The target is a DUF2203 family protein from Planctomycetota.

Target sequence: MAASKSALAKKYYTAAEANATLPLVRSIVRDITELAADLRERQDRLSRLRPKQRTVMSDAHHEELAQALADFERDQERLVDYERELKKLGVELKDYFTGLIDFPCLMDGREVYLCWRYGEPEVAYWHELHAGFQGRQKLKPALSKK

Starting binder: SKDEILDIADRLADALADQLKGELSDEEIADRVKEAAEELKEVNPEISEEVEEYLEEIEEADSPNALWNIVLSLDIYVMQKALEILKNQ

The predicted pose of the binder on its target:
């Protein structure tokens, strides 16, 4: 029935608004996807640096691992900061690695998502709230021009 | 013990690797991580409050991104504790 009074007003995008915002979103998502890919690669390398049971670590090995963990933590904080910037725009990041973004949208009075993936030239798809990327449909030309 | 903490760190690293490969659902990943975190509280009670904060974040996670960030943070935390223990050798 009525929404909680404590809920903040949600921003809804038209396709035109989403596409007008896209240059900024694309720039942030590029930074996110690059950092996430780097962190994933470093995580794999970190798994090889992990001490095994019964391992005696040299001071040099200990310092190398400690530095890698500190660098990792700092860069993870940067990733969180990028995601927070997207939240200020009212868009939802769904996948760090592919750069999947949903823009809240009202279509004929019903809530849906406009869907964009990093690398696509424009916001051209939508899906039902729970359908996700796999259930997305192409916007009709009349809807995308707005 | 140090061996138990290292084993828990390995299990967290394995969960992260499996999530990236898409072999497990987010719920399955969260379940594995919760099990490892509960075991961590038993093995090292002095960090129980910190570990409980991670468990609360996992329950509140509403996306694969949020879950990945929380599990990664926990893995880093556990590895840092493991390094403190190994330094005494």
């Amino acid at each position: 029935m009525a929404a909680s009074k404590s809920a903040l007003a949600k921003k809804y995008y038209t396709a035109a608004e989403a596409n007008a915002t896209l240059p900024l979103v694309r720039s942030i998502v590029r930074d996110i996807t690059e950092l996430a890919a780097d962190l994933r690669e470093r995580q794999d390398r970190l798994s090889r640096l992990r001490p095994k049971q019964r391992t005696v670590m040299s001071d040099a090995h200990h310092e190398e691992l400690a530095q890698a963990l500190a660098d990792f933590e700092r860069d993870q904080e940067r990733l969180v900061d990028y995601e927070r910037e997207l939240k200020k725009l009212g868009v939802e990041l769904k996948d760090y690695f592919t750069g999947l973004i949903d823009f809240p949208c009202l279509m004929d009075g019903r809530e849906v998502y406009l869907c964009w993936r990093y690398g696509e030239p424009e916001v051209a798809y939508w899906h039902e709230l729970h359908a996700g990327f796999q259930g997305r449909q192409k916007l009709k030309p009349a809807l995308s021009k707005k | 013990s140090k061996d138990e903490i290292l084993d828990i760190a390995d299990r967290l690293a394995d969960a992260l690797a499996d999530q990236l490969k898409g072999e497990l659902s987010d719920e399955e990943i969260a379940d594995r991580v919760k099990e490892a975190a509960e075991e961590l509280k038993e093995v090292n009670p002095e960090i129980s409050e910190e570990v409980e904060e991670y468990l609360e974040e996992i329950e509140e996670a509403d996306s694969p991104n949020a879950l990945w960030n929380i599990v990664l943070s926990l893995d880093i935390y556990v590895m840092q504790k493991a390094l403190e223990i190994l330094k005494n050798q």

All structures and binding effects described here are computed estimates that would need confirming by experiment.

## Variant 1

What do N65S, L83F and Q89K do? Binder Asn65 hydrogen-bonds to the backbone of target Leu93 and Tyr96, Leu83 nestles among target Met57, His62, Leu65, Ala66 and Leu69, and Gln89 grazes target Thr55.

Computed binding goes down, so the starting binder remains the reference, the design each variant builds on. Serine still bonds to the target loop, but phenylalanine loses target Met57, His62 and Ala66, perhaps fitting less well than leucine.

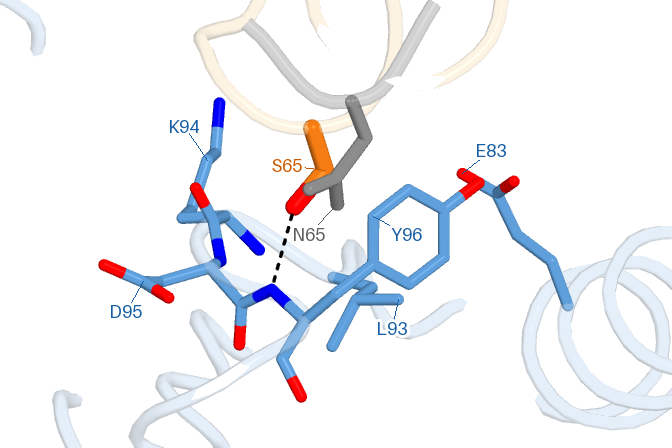
N65S (old side chain gray, new orange) beside target Glu83 and Leu93 to Tyr96 (blue). Here and below, any dashes link polar atoms that lie close in one sampled model; the text goes by what most predictions agree on, which may be fewer bonds.

## Variant 2

How do D10E, A13L and Q80M fare? Binder Asp10 and Ala13 skim target Arg50, while Gln80 hydrogen-bonds to target Glu73.

They are predicted to weaken binding. The new glutamate meets target Arg50 and the leucine target Ser47, but methionine cannot keep the bond to Glu73, which may outweigh those gains.

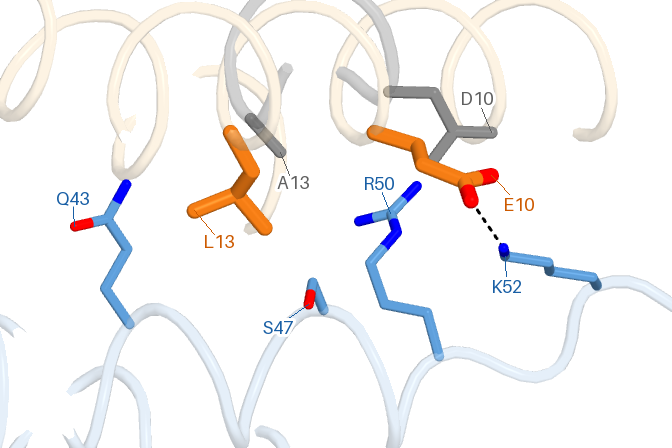
A13L and D10E with target Gln43, Ser47, Arg50 and Lys52.

## Variant 3

What about L6V, A17D and L83F? Binder Leu6 touches target Pro51, Ala17 has no steady partner, and Leu83 sits by target His62.

The set is predicted to be tolerated, without gain, and is not kept. The aspartate forms a salt bridge with target Arg40, possibly offset by valine's shorter reach and phenylalanine's shift away from His62.

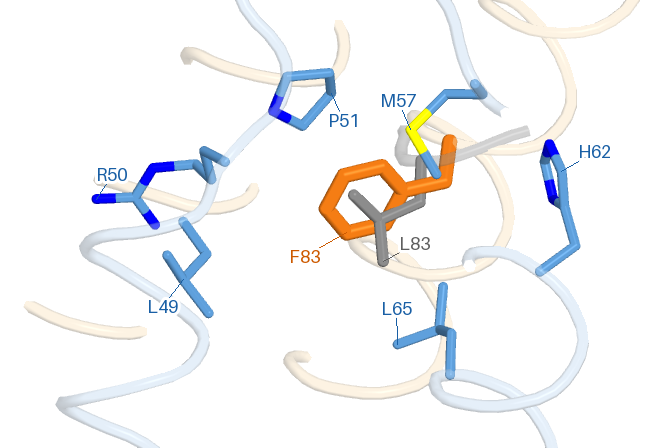
L83F near target Arg50, Pro51, Met57, His62 and Leu65, with the old binder laid onto the new pose.

## Variant 4

What follows from D3P, N65P and S73D? Binder Asp3 touches target Gln53, Asn65 bonds to the target's loop backbone, and Ser73 bonds to target Gln76.

The modelled interface deteriorates. Proline at 65 still touches the loop but cannot donate hydrogen bonds, and the aspartate loses the Gln76 bond. Either loss could matter.

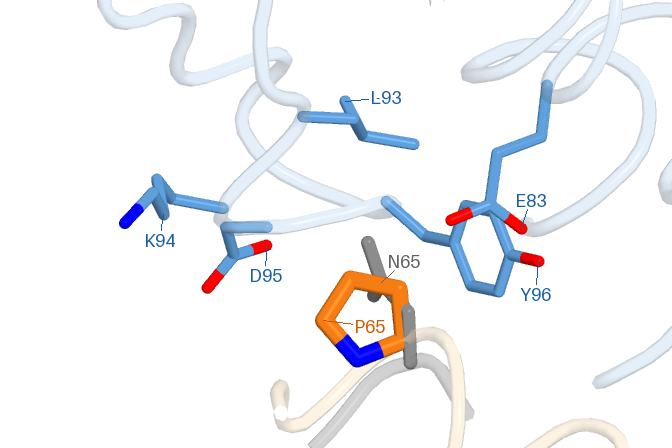
N65P with target Glu83 and Leu93 to Tyr96.

## Variant 5

How do L16K, N65Q and Q80E compare? Binder Leu16 rests against target Gln43, while Asn65 and Gln80 bond to the target's loop and Glu73, respectively.

They are predicted to impair binding. Lysine hardly reaches Gln43, the longer amide at 65 bonds to target Lys94's backbone instead, and the new glutamate probably repels Glu73.

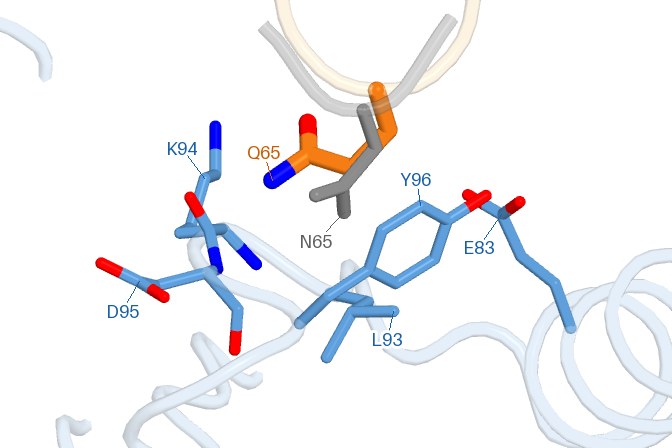
N65Q with target Glu83 and Leu93 to Tyr96.

## Variant 6

What happens with P64F, M79L and Q80R? Binder Pro64 has no steady contact, Met79 touches target Arg50 and Leu69, and Gln80 bonds to target Glu73.

Computed binding goes up, and this becomes the reference. Phenylalanine meets target Asp95 and Phe97, leucine meets target Leu46 and Leu69, and arginine forms a salt bridge with Glu73. Binder Asn65 also gains a bond to target Glu83. Nonpolar contact and charge pairing may both contribute.

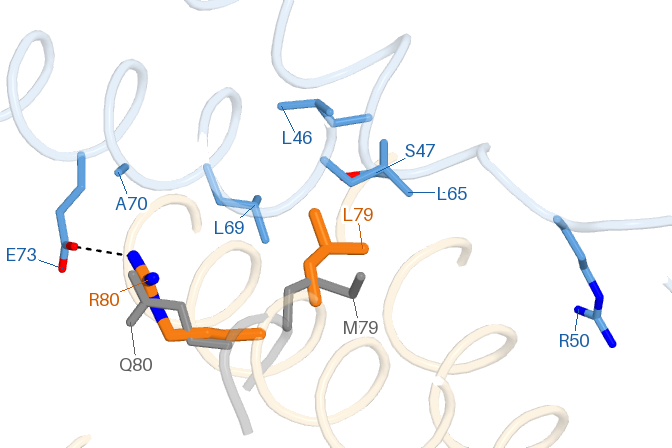
M79L and Q80R with target Leu46, Arg50, Leu69 and Glu73.

## Variant 7

What do D7N, L72Y and R80M change? Binder Asp7 grazes target Arg50, Leu72 touches target Gln76, and Arg80 pairs with target Glu73.

The modelled interface deteriorates sharply. The salt bridge disappears, and tyrosine reaches target Leu39 and Gln43 while binder Asn69 and Ser73 lose bonds to Gln76, suggesting that the larger ring disturbs the helix's seating.

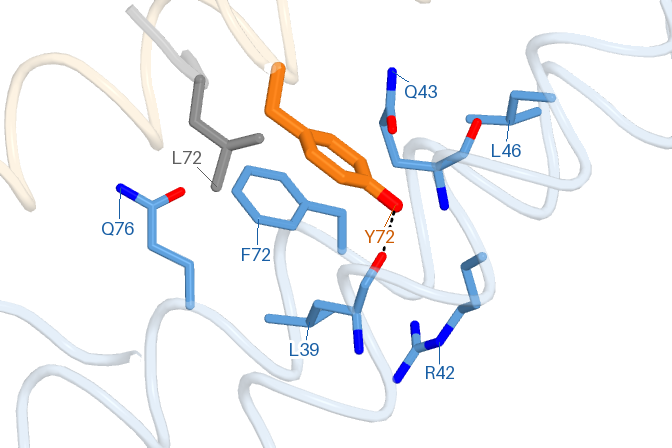
L72Y with target Leu39, Gln43, Phe72 and Gln76.

## Variant 8

How do D7E, D14Q and R80Y fare? Binder Asp7 and Asp14 only brush target Arg50 and Arg48, whereas Arg80 pairs with target Glu73.

They are predicted to be very damaging. Tyrosine touches target Leu69 and bonds to target Ala70's backbone, probably a poor exchange for a salt bridge. The other new residues make no steady contact.

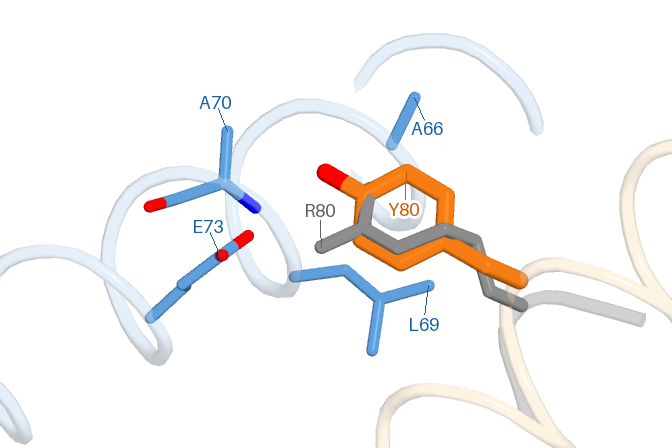
R80Y with target Ala66, Leu69, Ala70 and Glu73.

## Variant 9

What comes of F64Y, N65G and W68Y? Binder Phe64, Asn65 and Trp68 together hold the target loop from Asp95 to Phe97.

Computed binding goes down steeply. The binder cannot be placed reliably, so contacts offer no explanation, although glycine lacks asparagine's bonding side chain and tends to destabilize helices.

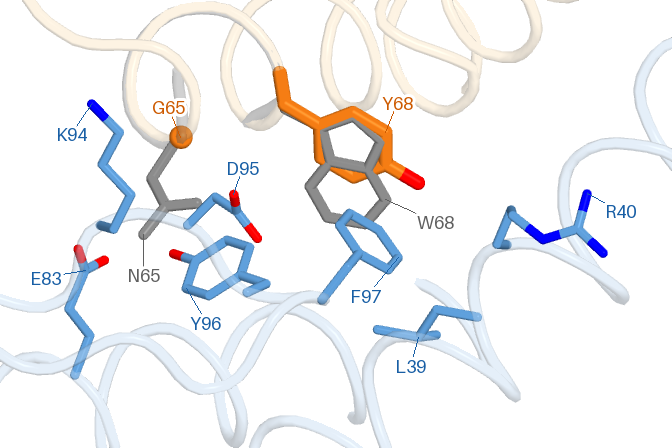
N65G and W68Y laid onto the earlier design's pose, near target Leu39, Glu83, Tyr96 and Phe97.

## Variant 10

What about F64Y, N65P and L83Q? Binder Phe64 touches target Asp95 and Phe97, Asn65 bonds to target Glu83 and Tyr96, and Leu83 touches target His62, Leu65 and Ala66.

The combination is predicted to weaken binding greatly. Glutamine gains bonds to His62, but tyrosine loses Asp95 and proline gives up asparagine's hydrogen bonds, a likely cost.

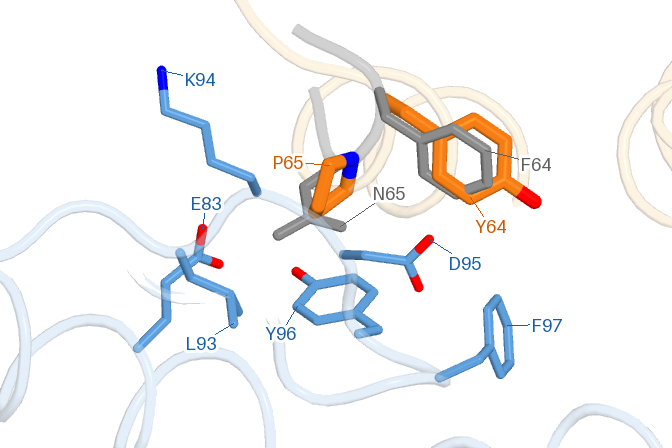
N65P and F64Y with target Glu83 and Leu93 to Phe97.

## Variant 11

How do D14Y, R80I and L83T compare? Binder Asp14 skims target Arg48, Arg80 pairs with target Glu73, and Leu83 lies against target His62, Leu65 and Ala66.

They are predicted to impair binding severely. Isoleucine finds target Leu65 and Leu69 but has no charge, and threonine scarcely reaches leucine's former partners. Both losses plausibly count.

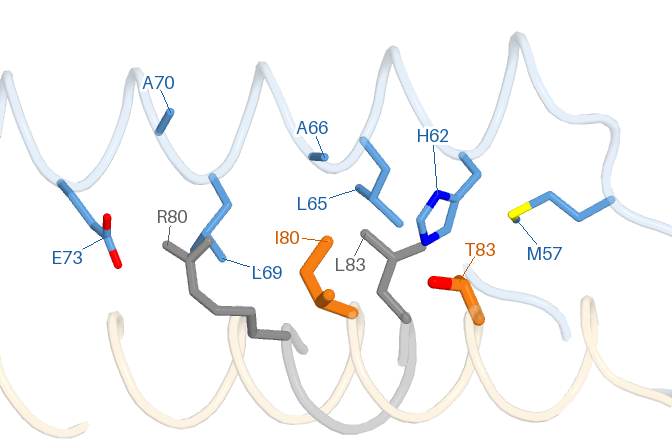
L83T and R80I with target His62, Leu65, Leu69 and Glu73.

## Variant 12

What do L6S, L20I and W68Y do? Binder Leu6 grazes target Arg50 and Pro51, Leu20 touches target Arg40 and Phe97, and Trp68 spans target Leu39, Leu79, Tyr96 and Phe97.

The modelled interface improves, giving a new reference. Serine and isoleucine keep the old partners, while tyrosine retains only Tyr96 and Phe97. Binder Ile76 gains target Leu69, but the contacts do not clearly explain the result.

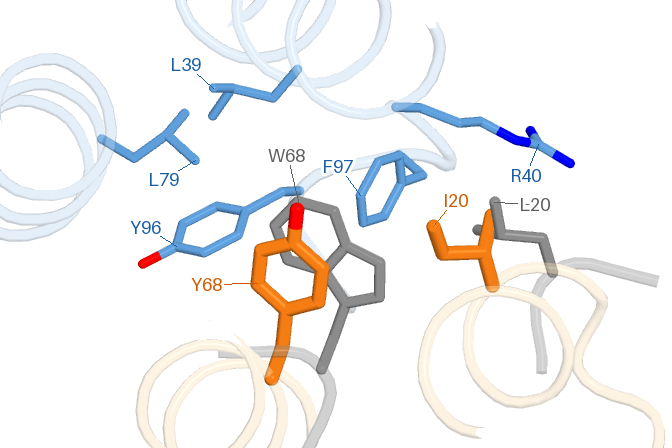
W68Y and L20I with target Leu39, Arg40, Leu79, Tyr96 and Phe97.

## Variant 13

What follows from K2V, I76S and A82N? Binder Lys2 and Ala82 brush target Pro51, and Ile76 touches target Leu69 and Phe72.

Computed binding is about unchanged, and the reference stays. Valine reaches target Gln53 and Arg54, serine touches target Glu73, and asparagine bonds to Pro51's backboneal. Losing isoleucine's nonpolar contacts may cancel these gains.

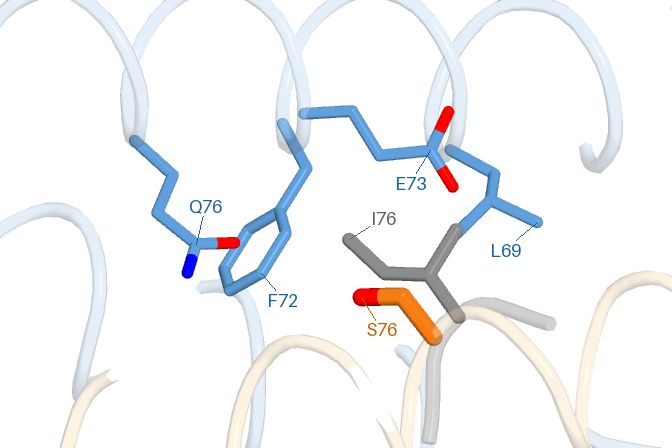
I76S with target Leu69, Phe72, Glu73 and Gln76.

## Variant 14

What if K2V and I76S come with D75F instead? Binder Asp75 hydrogen-bonds to target Gln43, with Lys2 and Ile76 placed as before.

This is predicted to strengthen binding and becomes the reference. Phenylalanine lies across target Gln43, Leu46 and Ser47, serine bonds to target Glu73, and valine meets target Pro51 and Lys52. Binder Asp3 and Ser6 gain bonds to that loop's backbone. Comparison with variant 13 points to the ring's broad contact, though A82N is also absent.

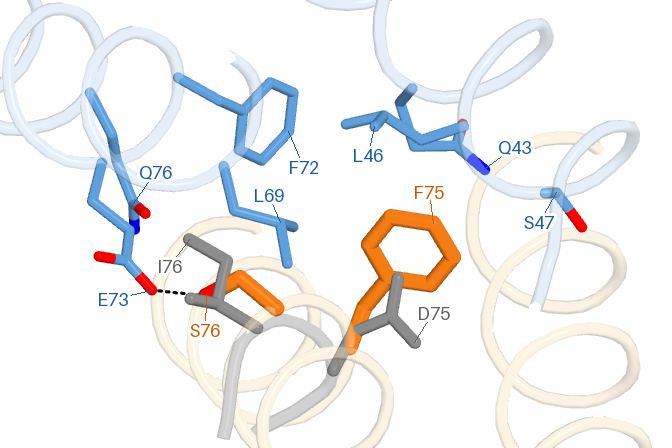
I76S and D75F with target Gln43, Leu46, Ser47, Phe72 and Glu73.

## Variant 15

How do S6Q, I20L and N69F fare? Binder Ser6 bonds to target Arg50 and Pro51, Ile20 touches target Arg40 and Phe97, and Asn69 bonds to target Gln76 and Tyr96.

The modelled interface deteriorates markedly. Leucine keeps isoleucine's partners and phenylalanine touches target Val80 and Tyr96, but positions 6 and 69 lose their hydrogen bonds, the likeliest cause.

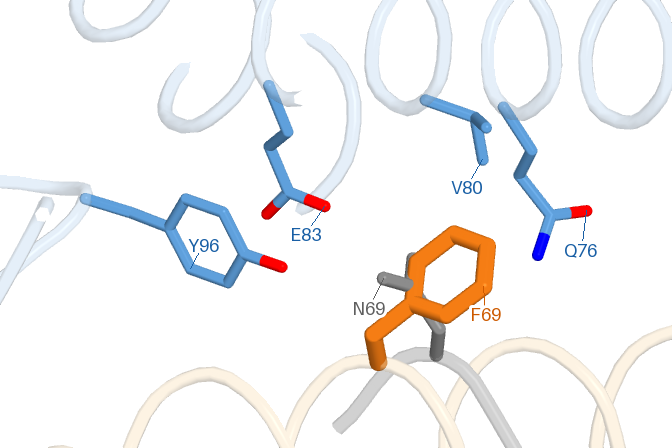
N69F with target Gln76, Val80, Glu83 and Tyr96.

## Variant 16

What happens with A9K, F75V and S76R? Binder Ala9 skims target Ser47, Phe75 covers target Gln43, Leu46 and Ser47, and Ser76 bonds to target Glu73.

The set is predicted to be highly damaging. No dependable arrangement emerges, so lost coverage at 75 or crowding at 76 is only conjecture.

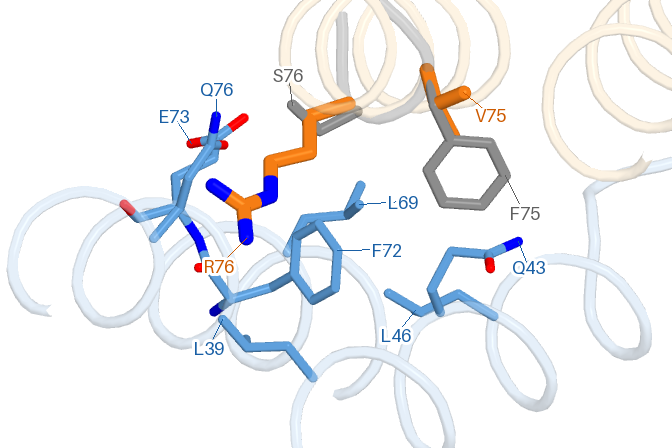
S76R and F75V laid onto the earlier design's pose, near target Gln43, Leu46, Phe72 and Glu73.

## Variant 17

What do V2E, N65P and Y68F change? Binder Val2 touches target Pro51 and Lys52, Asn65 bonds to target Glu83 and Tyr96, and Tyr68 touches target Tyr96 and Phe97.

Computed binding goes far down. Phenylalanine keeps tyrosine's partners, but proline loses the hydrogen bonds, glutamate disengages, and binder Asp7 loses a salt bridge with target Arg50. The hold on both target loops probably suffers.

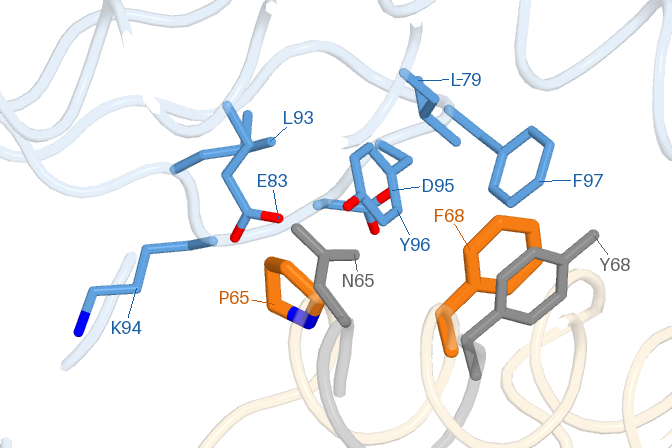
N65P and Y68F with target Glu83 and Leu93 to Phe97.

## What the predictions favor

Variant 14 is best overall and is predicted to improve binding greatly over the start. It carries K2V, L6S, L20I, P64F, W68Y, D75F, I76S, M79L and Q80R.

Final binder: SVDEISDIADRLADALADQIKGELSDEEIADRVKEAAEELKEVNPEISEEVEEYLEEIEEADSFNALYNIVLSLFSYVLRKALEILKNQ

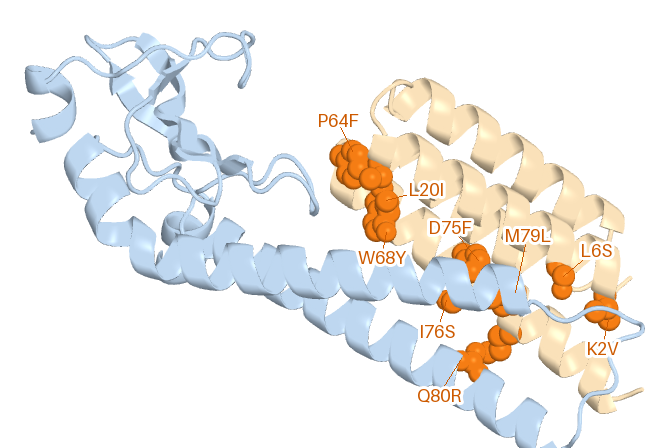
The final complex, with the target pale blue, the binder pale orange and side chains that differ from the start as orange spheres.

Because substitutions come in groups, individual preferences are inferences. The binder's fourth helix carries most of the interface. Against the target loop around Tyr96, the predictions favor aromatic rings at binder positions 64 and 68 and hydrogen-bonding asparagines at 65 and 69. Along the target's helices, they favor leucines at binder positions 72, 79 and 83, phenylalanine at 75, serines at 73 and 76, and a positive arginine at 80 facing target Glu73. On the first helix, binder Val2, Asp3, Ser6, Asp7 and Asp10 hold the target loop from Arg50 to Gln53 through packing, hydrogen bonds and salt bridges.

The predictions disfavor variants that replace binder Asn65 or Asn69, put an acidic or nonpolar residue at 80, enlarge 72, or make 83 polar.